Design review of a minibinder against bacterial GlcG

The starting design is a helical minibinder of 93 residues, and the prediction finds no settled place for it on its target, the bacterial protein GlcG. All structures and binding outcomes here are computed, not measured in the lab.

Target sequence: MQSSLDLGEDEARLAIDACVAELKARKKTGSVAVADRHGELVGLLRMNGAGLATATIATNKVYTSSRLRQASGDLGRAAAEGGWDVHYHGDARYLGWEGGAPVFYRGDCVGSVAVSGLTGEEDFEIAQIGVTAILNSLD

Starting binder sequence: SKKKRKKYIKKLVKVLSKLGGKGVSYKEVAKDLKGATEKELKLTVKIVKEIIKKNKKYTLKEVRKYVDKNTKNRELQNNVATYILILLKRASQ

The two are predicted to dock like this:
């Protein structure tokens, strides 16, 4: 028997609100996703005006980041450097695009936050704002 | 330890003020780092000083490079990189 901490609905709400506030401050739109430690979706918001694909992309970024305990862009960089393909994992939900950020708390990956809709660097920066909102709530 | 937290935050404000941007205050930095452990704060101070001393561009790739050089712990790598990027962006605006 083992127990673990997972991001819940309250953490998802905090992260989504923080990411959306930043997207609005930049006058941009996108999708924000939050997953638990297993990569299963806890919250998703697609802003009005965001491209339809951004919801699926953000969901796959948090799936990847939680299950591999790393930024989704790190997976894509490893594949490019190593001469292999993200799909070698045999799971269509894995996505190597930048923008997914793991949430580490007290030595554990408890979940992840992702943004889709801007450049990969911008998506990851905004996702990190969501991560900070979660970490600050967990004091 | 609350004394040490304030000391690290004051050091960050001082170093970030060298960038000449707006909006770097003790209150804002303390808010950005509310969830940071003392170990994360100490490492954040060290790496920000290194980045500013080298006059490097503040891209995600560069920040990750500095963080990865200073620690192999995945949790520290992710959390410290997060704090550095938020702080540098604020200080550059």
């Amino acid at each position: 028997m083992q127990s673990s901490l997972d991001l819940g609905e309250d953490e998802a709400r905090l992260a989504i609100d923080a990411c959306v506030a930043e997207l609005k401050a930049r006058k941009k739109t996108g999708s924000v996703a939050v997953a638990d430690r297993h990569g299963e979706l806890v919250g998703l918001l697609r802003m009005n005006g965001a491209g339809l694909a951004t919801a699926t992309i953000a969901t796959n970024k948090v799936y990847t980041s939680s299950r591999l305990r790393q930024a989704s862009g790190d997976l894509g960089r490893a594949a490019a450097e190593g001469g292999w393909d993200v799909h070698y994992h045999g799971d269509a939900r894995y996505l190597g695009w930048e923008g997914g950020a793991p949430v580490f708390y007290r030595g554990d990956c408890v979940g992840s936050v992702a943004v889709s809709g801007l450049t990969g660097e911008e998506d990851f920066e905004i996702a990190q704002i969501g991560v900070t909102a979660i970490l600050n709530s967990l004091d | 330890s609350k004394k040490k937290r304030k000391k690290y935050i004051k050091k960050l404000v001082k170093v970030l003020s060298k960038l000449g941007g707006k909006g770097v205050s003790y209150k804002e930095v303390a808010k950005d780092l509310k969830g940071a452990t003392e170990k994360e704060l100490k490492l954040t101070v060290k790496i920000v000083k290194e980045i500013i001393k080298k006059n490097k561009k503040y891209t995600l790739k560069e920040v990750r490079k500095y963080v990865d050089k200073n620690t192999k712990n995945r949790e520290l790598q992710n959390n410290v990189a997060t704090y550095i990027l938020i702080l540098l962006k604020r200080a550059s605006q």

Each step makes one or more swaps in the baseline, the best design up to that point, and is judged against it.

1. The L33V/L85N substitution greatly enhances predicted affinity for the target. The binder now takes a defined position, with its Asn85, in helix 5, resting against target Gln128 and hydrogen bonding to it. Binder Val33, in helix 2, only grazes target Asn136. An amide can pair with glutamine as leucine cannot, but neither swap is tested alone. Both enter the baseline.

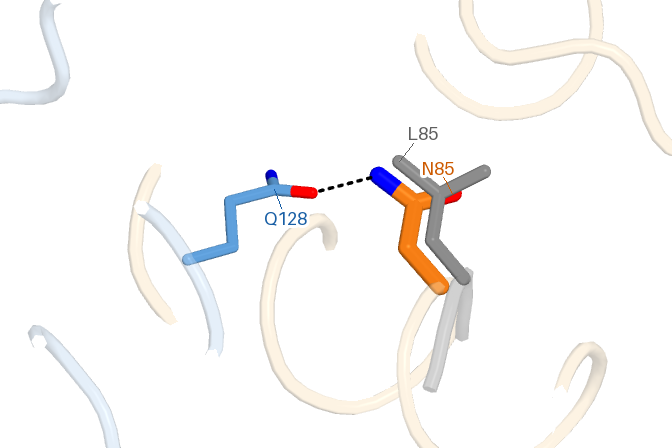
L85N beside target Gln128, with the old side chain gray, the new one orange and the target's residues blue. In every panel, a dashed line is a polar contact in that particular model; the text goes by what most predictions agree on, which may be fewer bonds.

2. If R64V is made, the binder is expected to bind the target far worse. Arg64, in binder helix 4, forms a salt bridge with target Asp74. Valine has neither the charge nor the reach for this, which may be why the variant cannot be placed reliably. Arg64 stays.

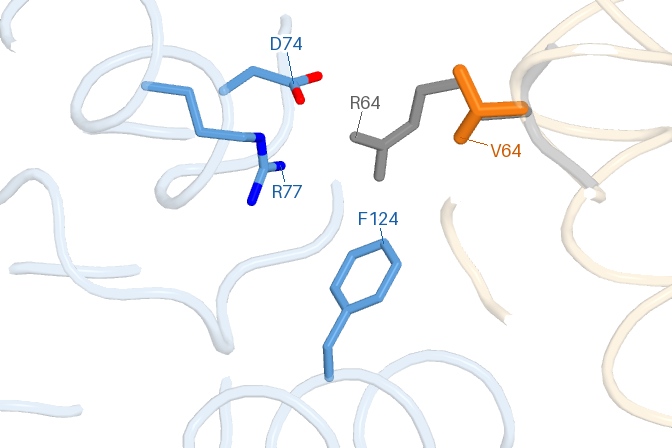
R64V laid onto the earlier design's pose, with target Asp74, Arg77 and Phe124.

3. After N78I, the modelled affinity for the target is about the same. Asn78, in binder helix 5, lies against target Phe104. Isoleucine keeps that contact and also reaches target Pro102, but the added nonpolar contact brings no clear benefit, and the swap is not kept.

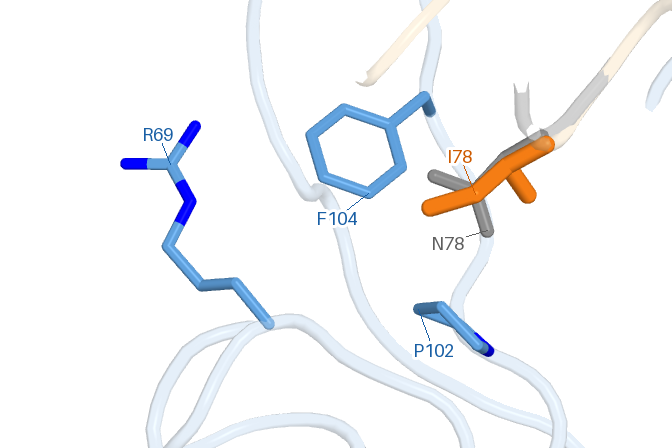
N78I with target Arg69, Pro102 and Phe104.

4. It seems from the prediction that the K34R variant binds less strongly than the baseline. Lys34, in a binder loop, rests on target Asn136. Arginine does the same and adds a hydrogen bond to that residue's backbone, so the contacts do not explain the loss. Lys34 stays.

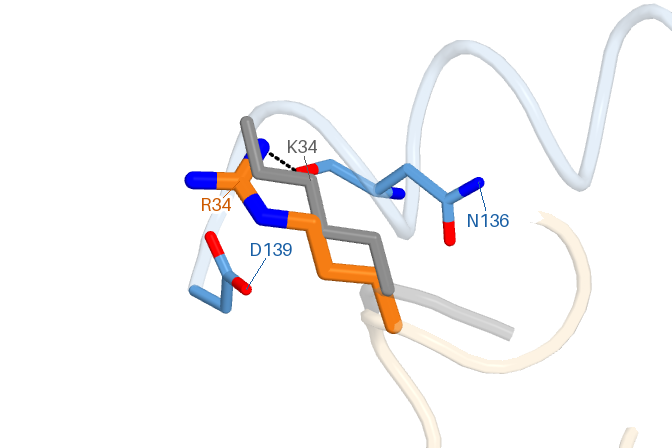
K34R with target Asn136 and Asp139.

5. Predicted binding verdict, T82G in the binder: greatly improved. Thr82, in helix 5, presses on target Gln128, whereas glycine only brushes Gln128 and Thr132. The backbones of binder Asp32 and Lys34 now hydrogen bond to target Asn136 in place of binder Lys31. Binder Leu60 trades target Glu121 for Gln128, and binder Asn85 loses its hydrogen bond to Gln128. Removing the side chain probably lets the binder settle better against this target helix. The swap is carried forward.

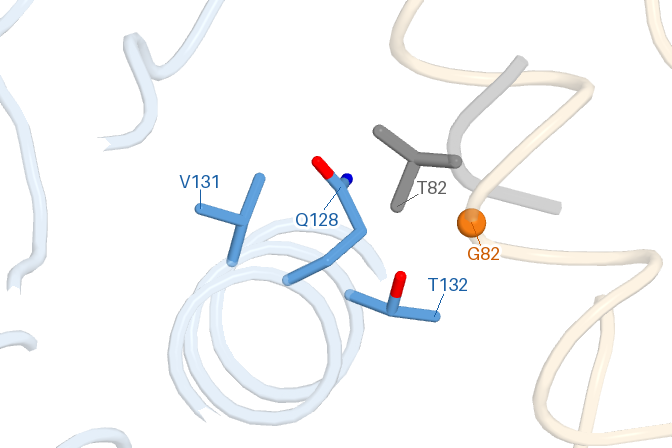
T82G with target Gln128, Val131 and Thr132.

6. For the G35N/L60S variant, the computed binding result is a large loss relative to the baseline. Gly35, in a binder loop, hydrogen bonds through its backbone to target Asn136, while Leu60, in binder helix 4, nestles against target Phe124, Glu125 and Gln128. With both changed, no dependable arrangement emerges. Either swap could be responsible, and both are dropped.

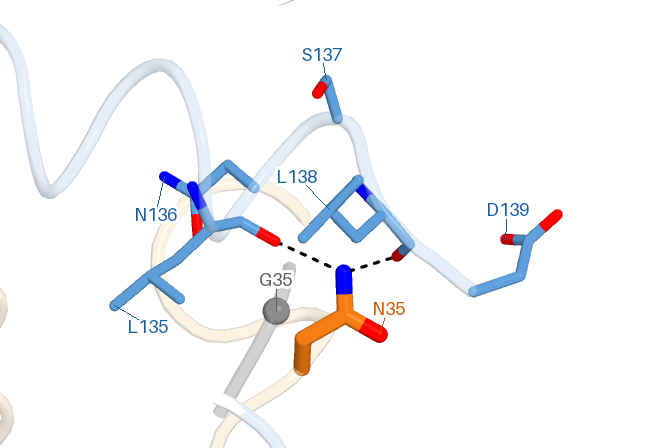
G35N with the target stretch from Leu135 to Asp139.

7. The G82N substitution sharply reduces predicted affinity for the target. Binder Asn82 hydrogen bonds to target Gln128, and several contacts revert to their state with threonine: binder Leu60 leaves Gln128, binder Asn85 bonds to it again, and binder Lys31 replaces Lys34 in bonding to target Asn136. Binder Asn78 also loses its backbone bond to Gln128. A side chain here appears to obstruct the preferred fit even when it makes a hydrogen bond. Gly82 stays.

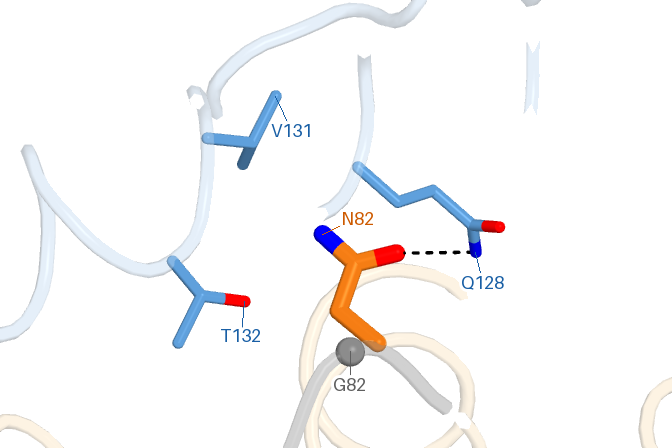
G82N with target Gln128, Val131 and Thr132.

8. If K34S/L60R is made, the binder is predicted to bind far worse. Binder Ser34 keeps the backbone bond to target Asn136 and exchanges packing there for another hydrogen bond. Binder Arg60 holds target Glu125 but loses Phe124 and Gln128, and binder Ile86 comes off target Thr132. Lost packing is a plausible cause, though it cannot be assigned to one swap. Neither is kept.

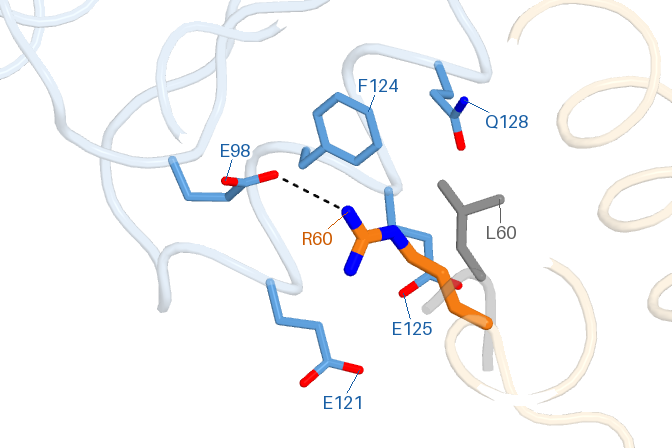
L60R with target Glu121, Phe124, Glu125 and Gln128.

9. After N85W, the computed affinity is essentially unchanged. Binder Asn85 by now only skims target Glu125 and Ile129. Tryptophan leans on Glu125 and hydrogen bonds to its backbone, while binder Lys89 gains contact with target Ile129. These additions yield no clear advantage, so the baseline stands.

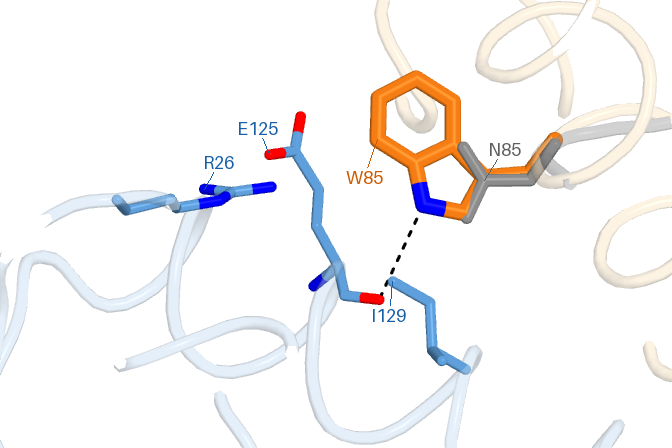
N85W with target Arg26, Glu125 and Ile129.

10. The T59Y variant seems, as modelled, to bind less strongly than the baseline. Thr59, in a binder loop, makes marginal contact with target Glu121, and tyrosine finds no consistent partner. So small a contact change explains little; threonine may instead help shape the turn into helix 4. Thr59 stays.

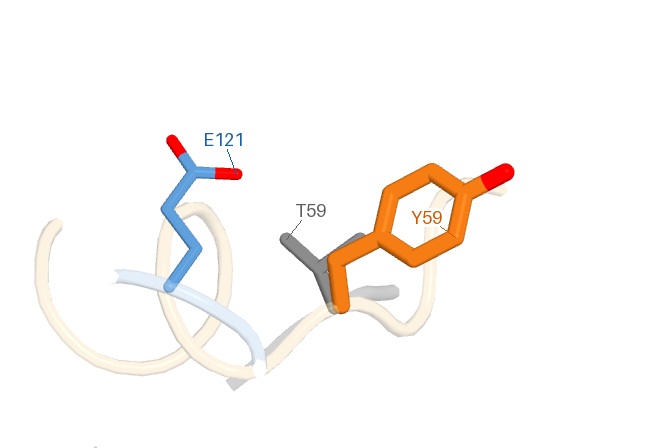
T59Y with target Glu121.

11. Predicted binding verdict, L60D/R74Y in the binder: much worsened. Binder Asp60 retains only target Glu125, putting one acid beside another. Arg74, in binder helix 5, touches target Phe104 and hydrogen bonds to the backbone of target Arg69. Tyrosine keeps Phe104 and replaces that bond with packing on target Gln70 and hydrogen bonds to target Asp74 and the Ala71 backbone. Binder Asn78 gains a bond to the target Pro102 backbone. The new bonds apparently fail to offset the losses, and the pair is dropped.

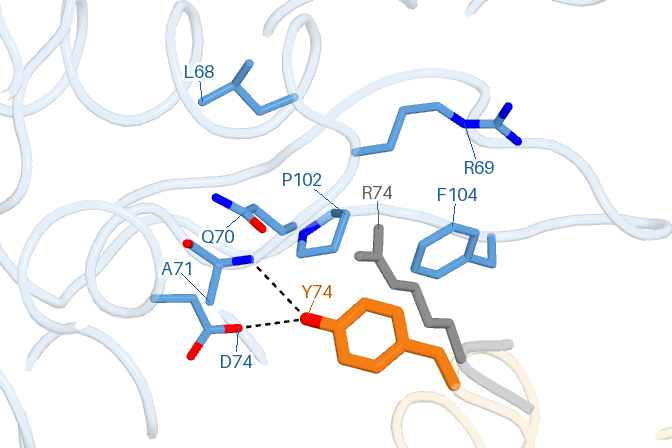
R74Y with target Arg69, Gln70, Ala71, Asp74, Pro102 and Phe104.

12. Binding is modelled for the L60Y/E75D variant, and the result is a large loss relative to the baseline. Binder Tyr60 contacts only target Glu125. Glu75, in binder helix 5, hydrogen bonds to the backbone of target Arg106 and Gly107; the shorter aspartate loses these bonds while still touching target Phe104. Binder Asn78 leaves Phe104, and binder Lys89 approaches the like charge of target Arg26. Both swaps may contribute, and neither is kept.

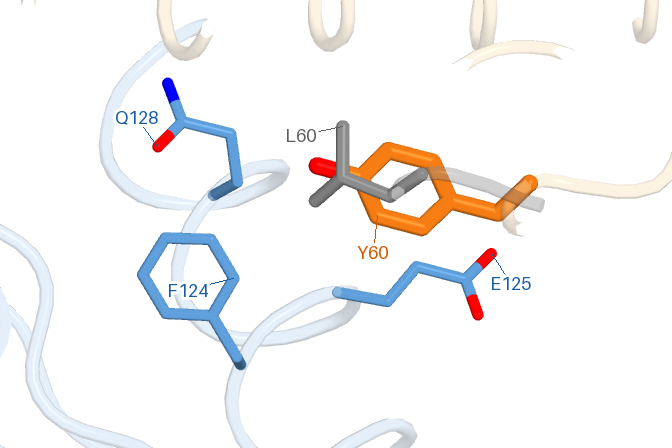
L60Y with target Phe124, Glu125 and Gln128.

13. The I86K substitution greatly reduces expected affinity for the target. Ile86, in binder helix 5, sits against target Thr132, whereas lysine hardly reaches Thr132 or Asn136. Binder Leu60 also loses target Gln128, and binder Arg74 its bond to target Arg69. A compact nonpolar side chain here seems to support the wider fit. Ile86 stays.

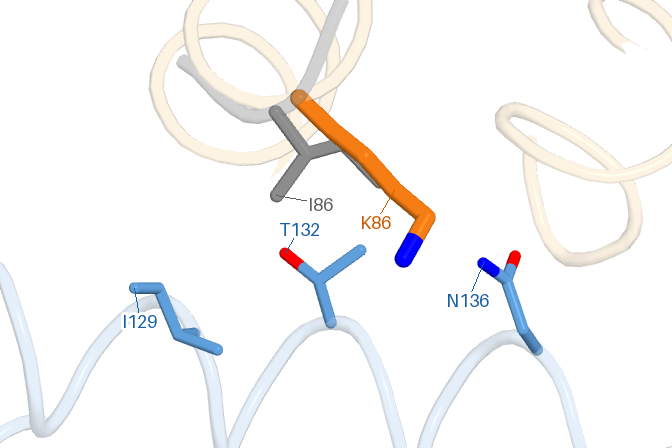
I86K with target Ile129, Thr132 and Asn136.

14. If G35L/N85F is made, the binder is expected to bind far worse. The baseline has the backbone of binder Gly35 bonded to target Asn136, and binder Asn85 close to target Glu125 and Ile129. The variant has no well-defined placement, as in step 6, which also replaces Gly35. That casts suspicion on the loop swap without isolating it. The baseline stands.

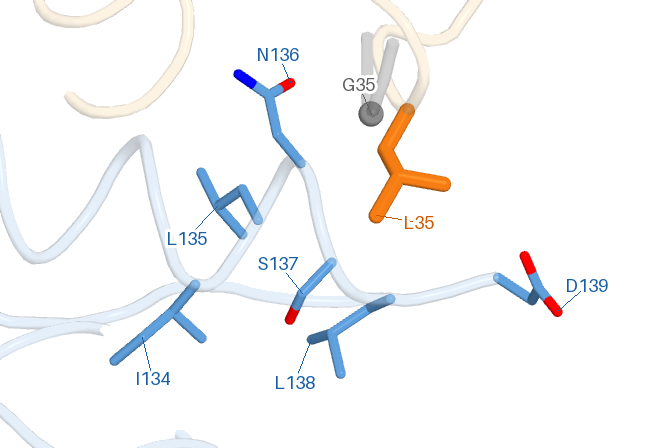
G35L laid onto the earlier design's pose, with target Ile134 through Asp139.

15. After L60S, the predicted affinity is lower. Binder Ser60 keeps target Glu125 but gives up Phe124 and Gln128, suggesting that leucine's nonpolar packing matters in its own right. The loss is milder than in step 6, so G35N probably adds harm there. Leu60 stays.

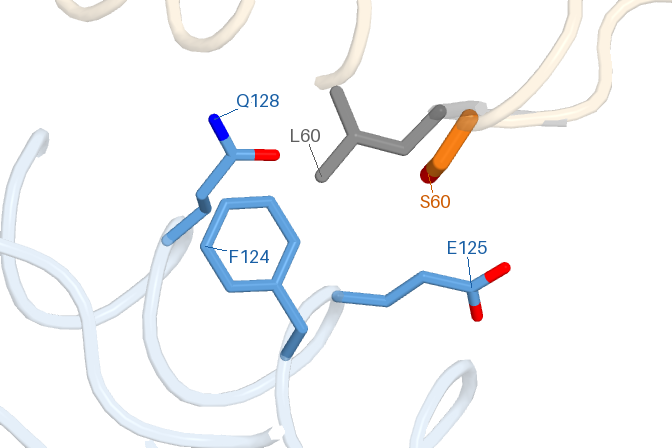
L60S with target Phe124, Glu125 and Gln128.

16. It seems from the prediction that the K89M variant binds far less strongly than the baseline. Lys89, in binder helix 5, forms a salt bridge with target Glu22. Uncharged methionine lies on target Ile129 instead, and binder Leu60 shifts from target Gln128 to Glu121. The nonpolar contact appears a poor replacement for the charge pair. Lys89 stays.

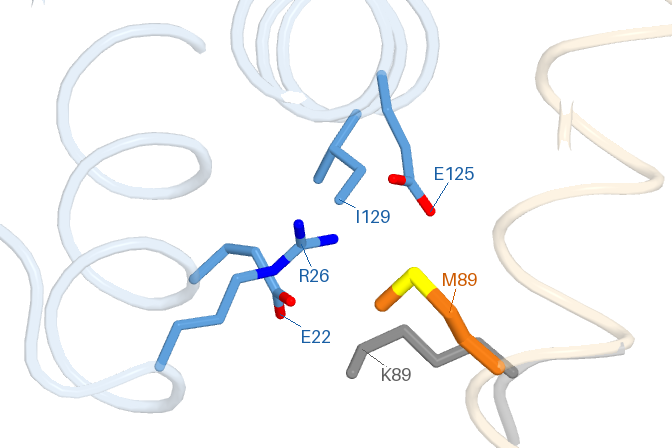
K89M with target Glu22, Arg26, Glu125 and Ile129.

17. Computed binding verdict, R64K/R74Y in the binder: worsened. In this baseline binder Arg64 lacks its earlier salt bridge and only grazes target Phe124, as does lysine. Binder Tyr74 repeats the contacts of step 11, keeping target Phe104 and exchanging Arg69 for Gln70, Ala71 and Asp74. The contacts neither explain the loss nor show which swap causes it. Both are dropped.

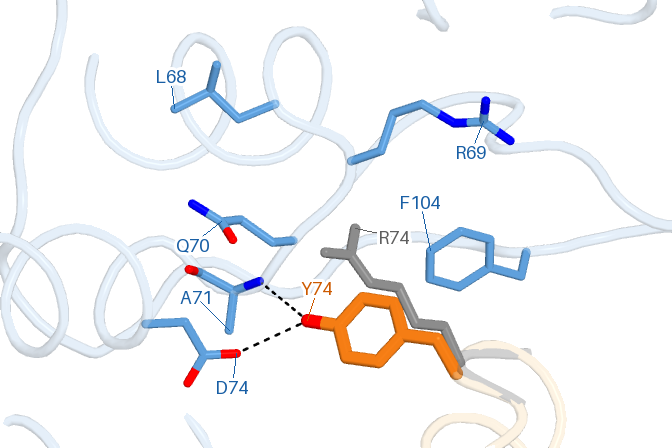
R74Y with target Arg69, Gln70, Ala71, Asp74 and Phe104.

18. For the N85F variant, the predicted binding result is a gain over the baseline. Binder Phe85 packs against target Glu125 and Ile129, which asparagine scarcely reaches, and the backbone of binder Leu60 gains a hydrogen bond to Glu125. The phenyl ring may fit this patch better than the larger tryptophan, which does not engage Ile129. The result also points to G35L as the problem in step 14. The swap is carried forward.

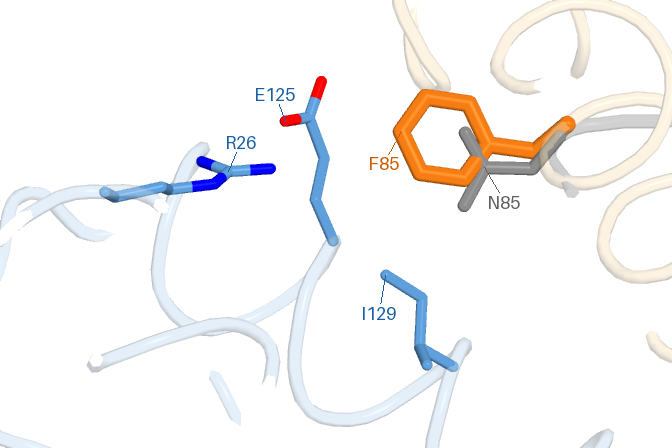
N85F with target Arg26, Glu125 and Ile129.

19. The E75Q substitution is about neutral with respect to predicted affinity. Binder Gln75 keeps the contact with target Phe104 and the bond to the Gly107 backbone, losing the one to Arg106. Side-chain length may therefore matter more than charge here, although aspartate is never tested alone. Glu75 stays.

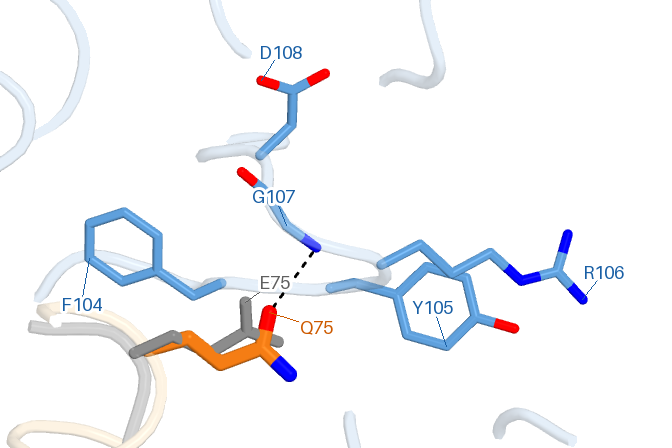
E75Q with target Phe104, Arg106 and Gly107.

The best design overall is that of step 18. It differs from the start by L33V/T82G/L85F, has a confidently modelled interface and is predicted to bind far better.

Final binder sequence: SKKKRKKYIKKLVKVLSKLGGKGVSYKEVAKDVKGATEKELKLTVKIVKEIIKKNKKYTLKEVRKYVDKNTKNRELQNNVAGYIFILLKRASQ

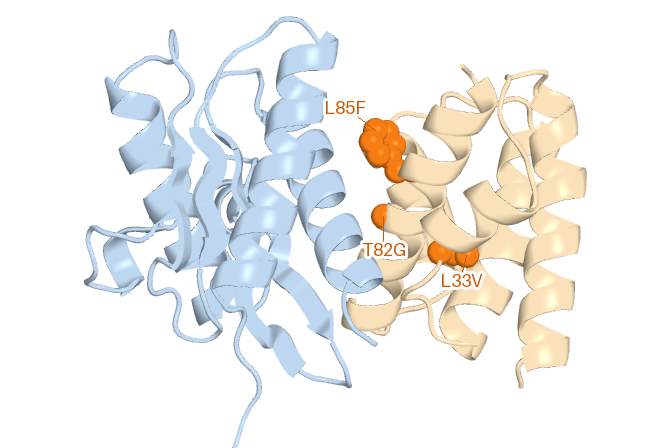
The whole final complex, with the target pale blue, the binder pale orange and the side chains that differ from the start as orange spheres.

The predictions favor a close fit along the target helix from Glu121 to Asn136. On the binder, that means leucine at 60 against target Phe124, Glu125 and Gln128, phenylalanine at 85 against Glu125 and Ile129, and isoleucine at 86 against Thr132. Glycine is preferred at binder position 82, apparently to leave room, and at 35, where the loop backbone bonds to target Asn136. Around this core, the predictions favor a positive side chain at binder position 89 for target Glu22, and glutamate or glutamine at 75 to reach past target Phe104 to the Gly107 backbone. Binder Lys34, Thr59, Arg64 and Arg74 are worth retaining, though the reasons are less certain, while position 78 accepts asparagine or isoleucine.

The predictions disfavor adding side chains at those glycines, giving up the nonpolar packing of binder Leu60 or Ile86, and removing the charge of binder Lys89. Extra hydrogen bonds are a poor guide on this target, since several variants gain them without any gain in predicted binding.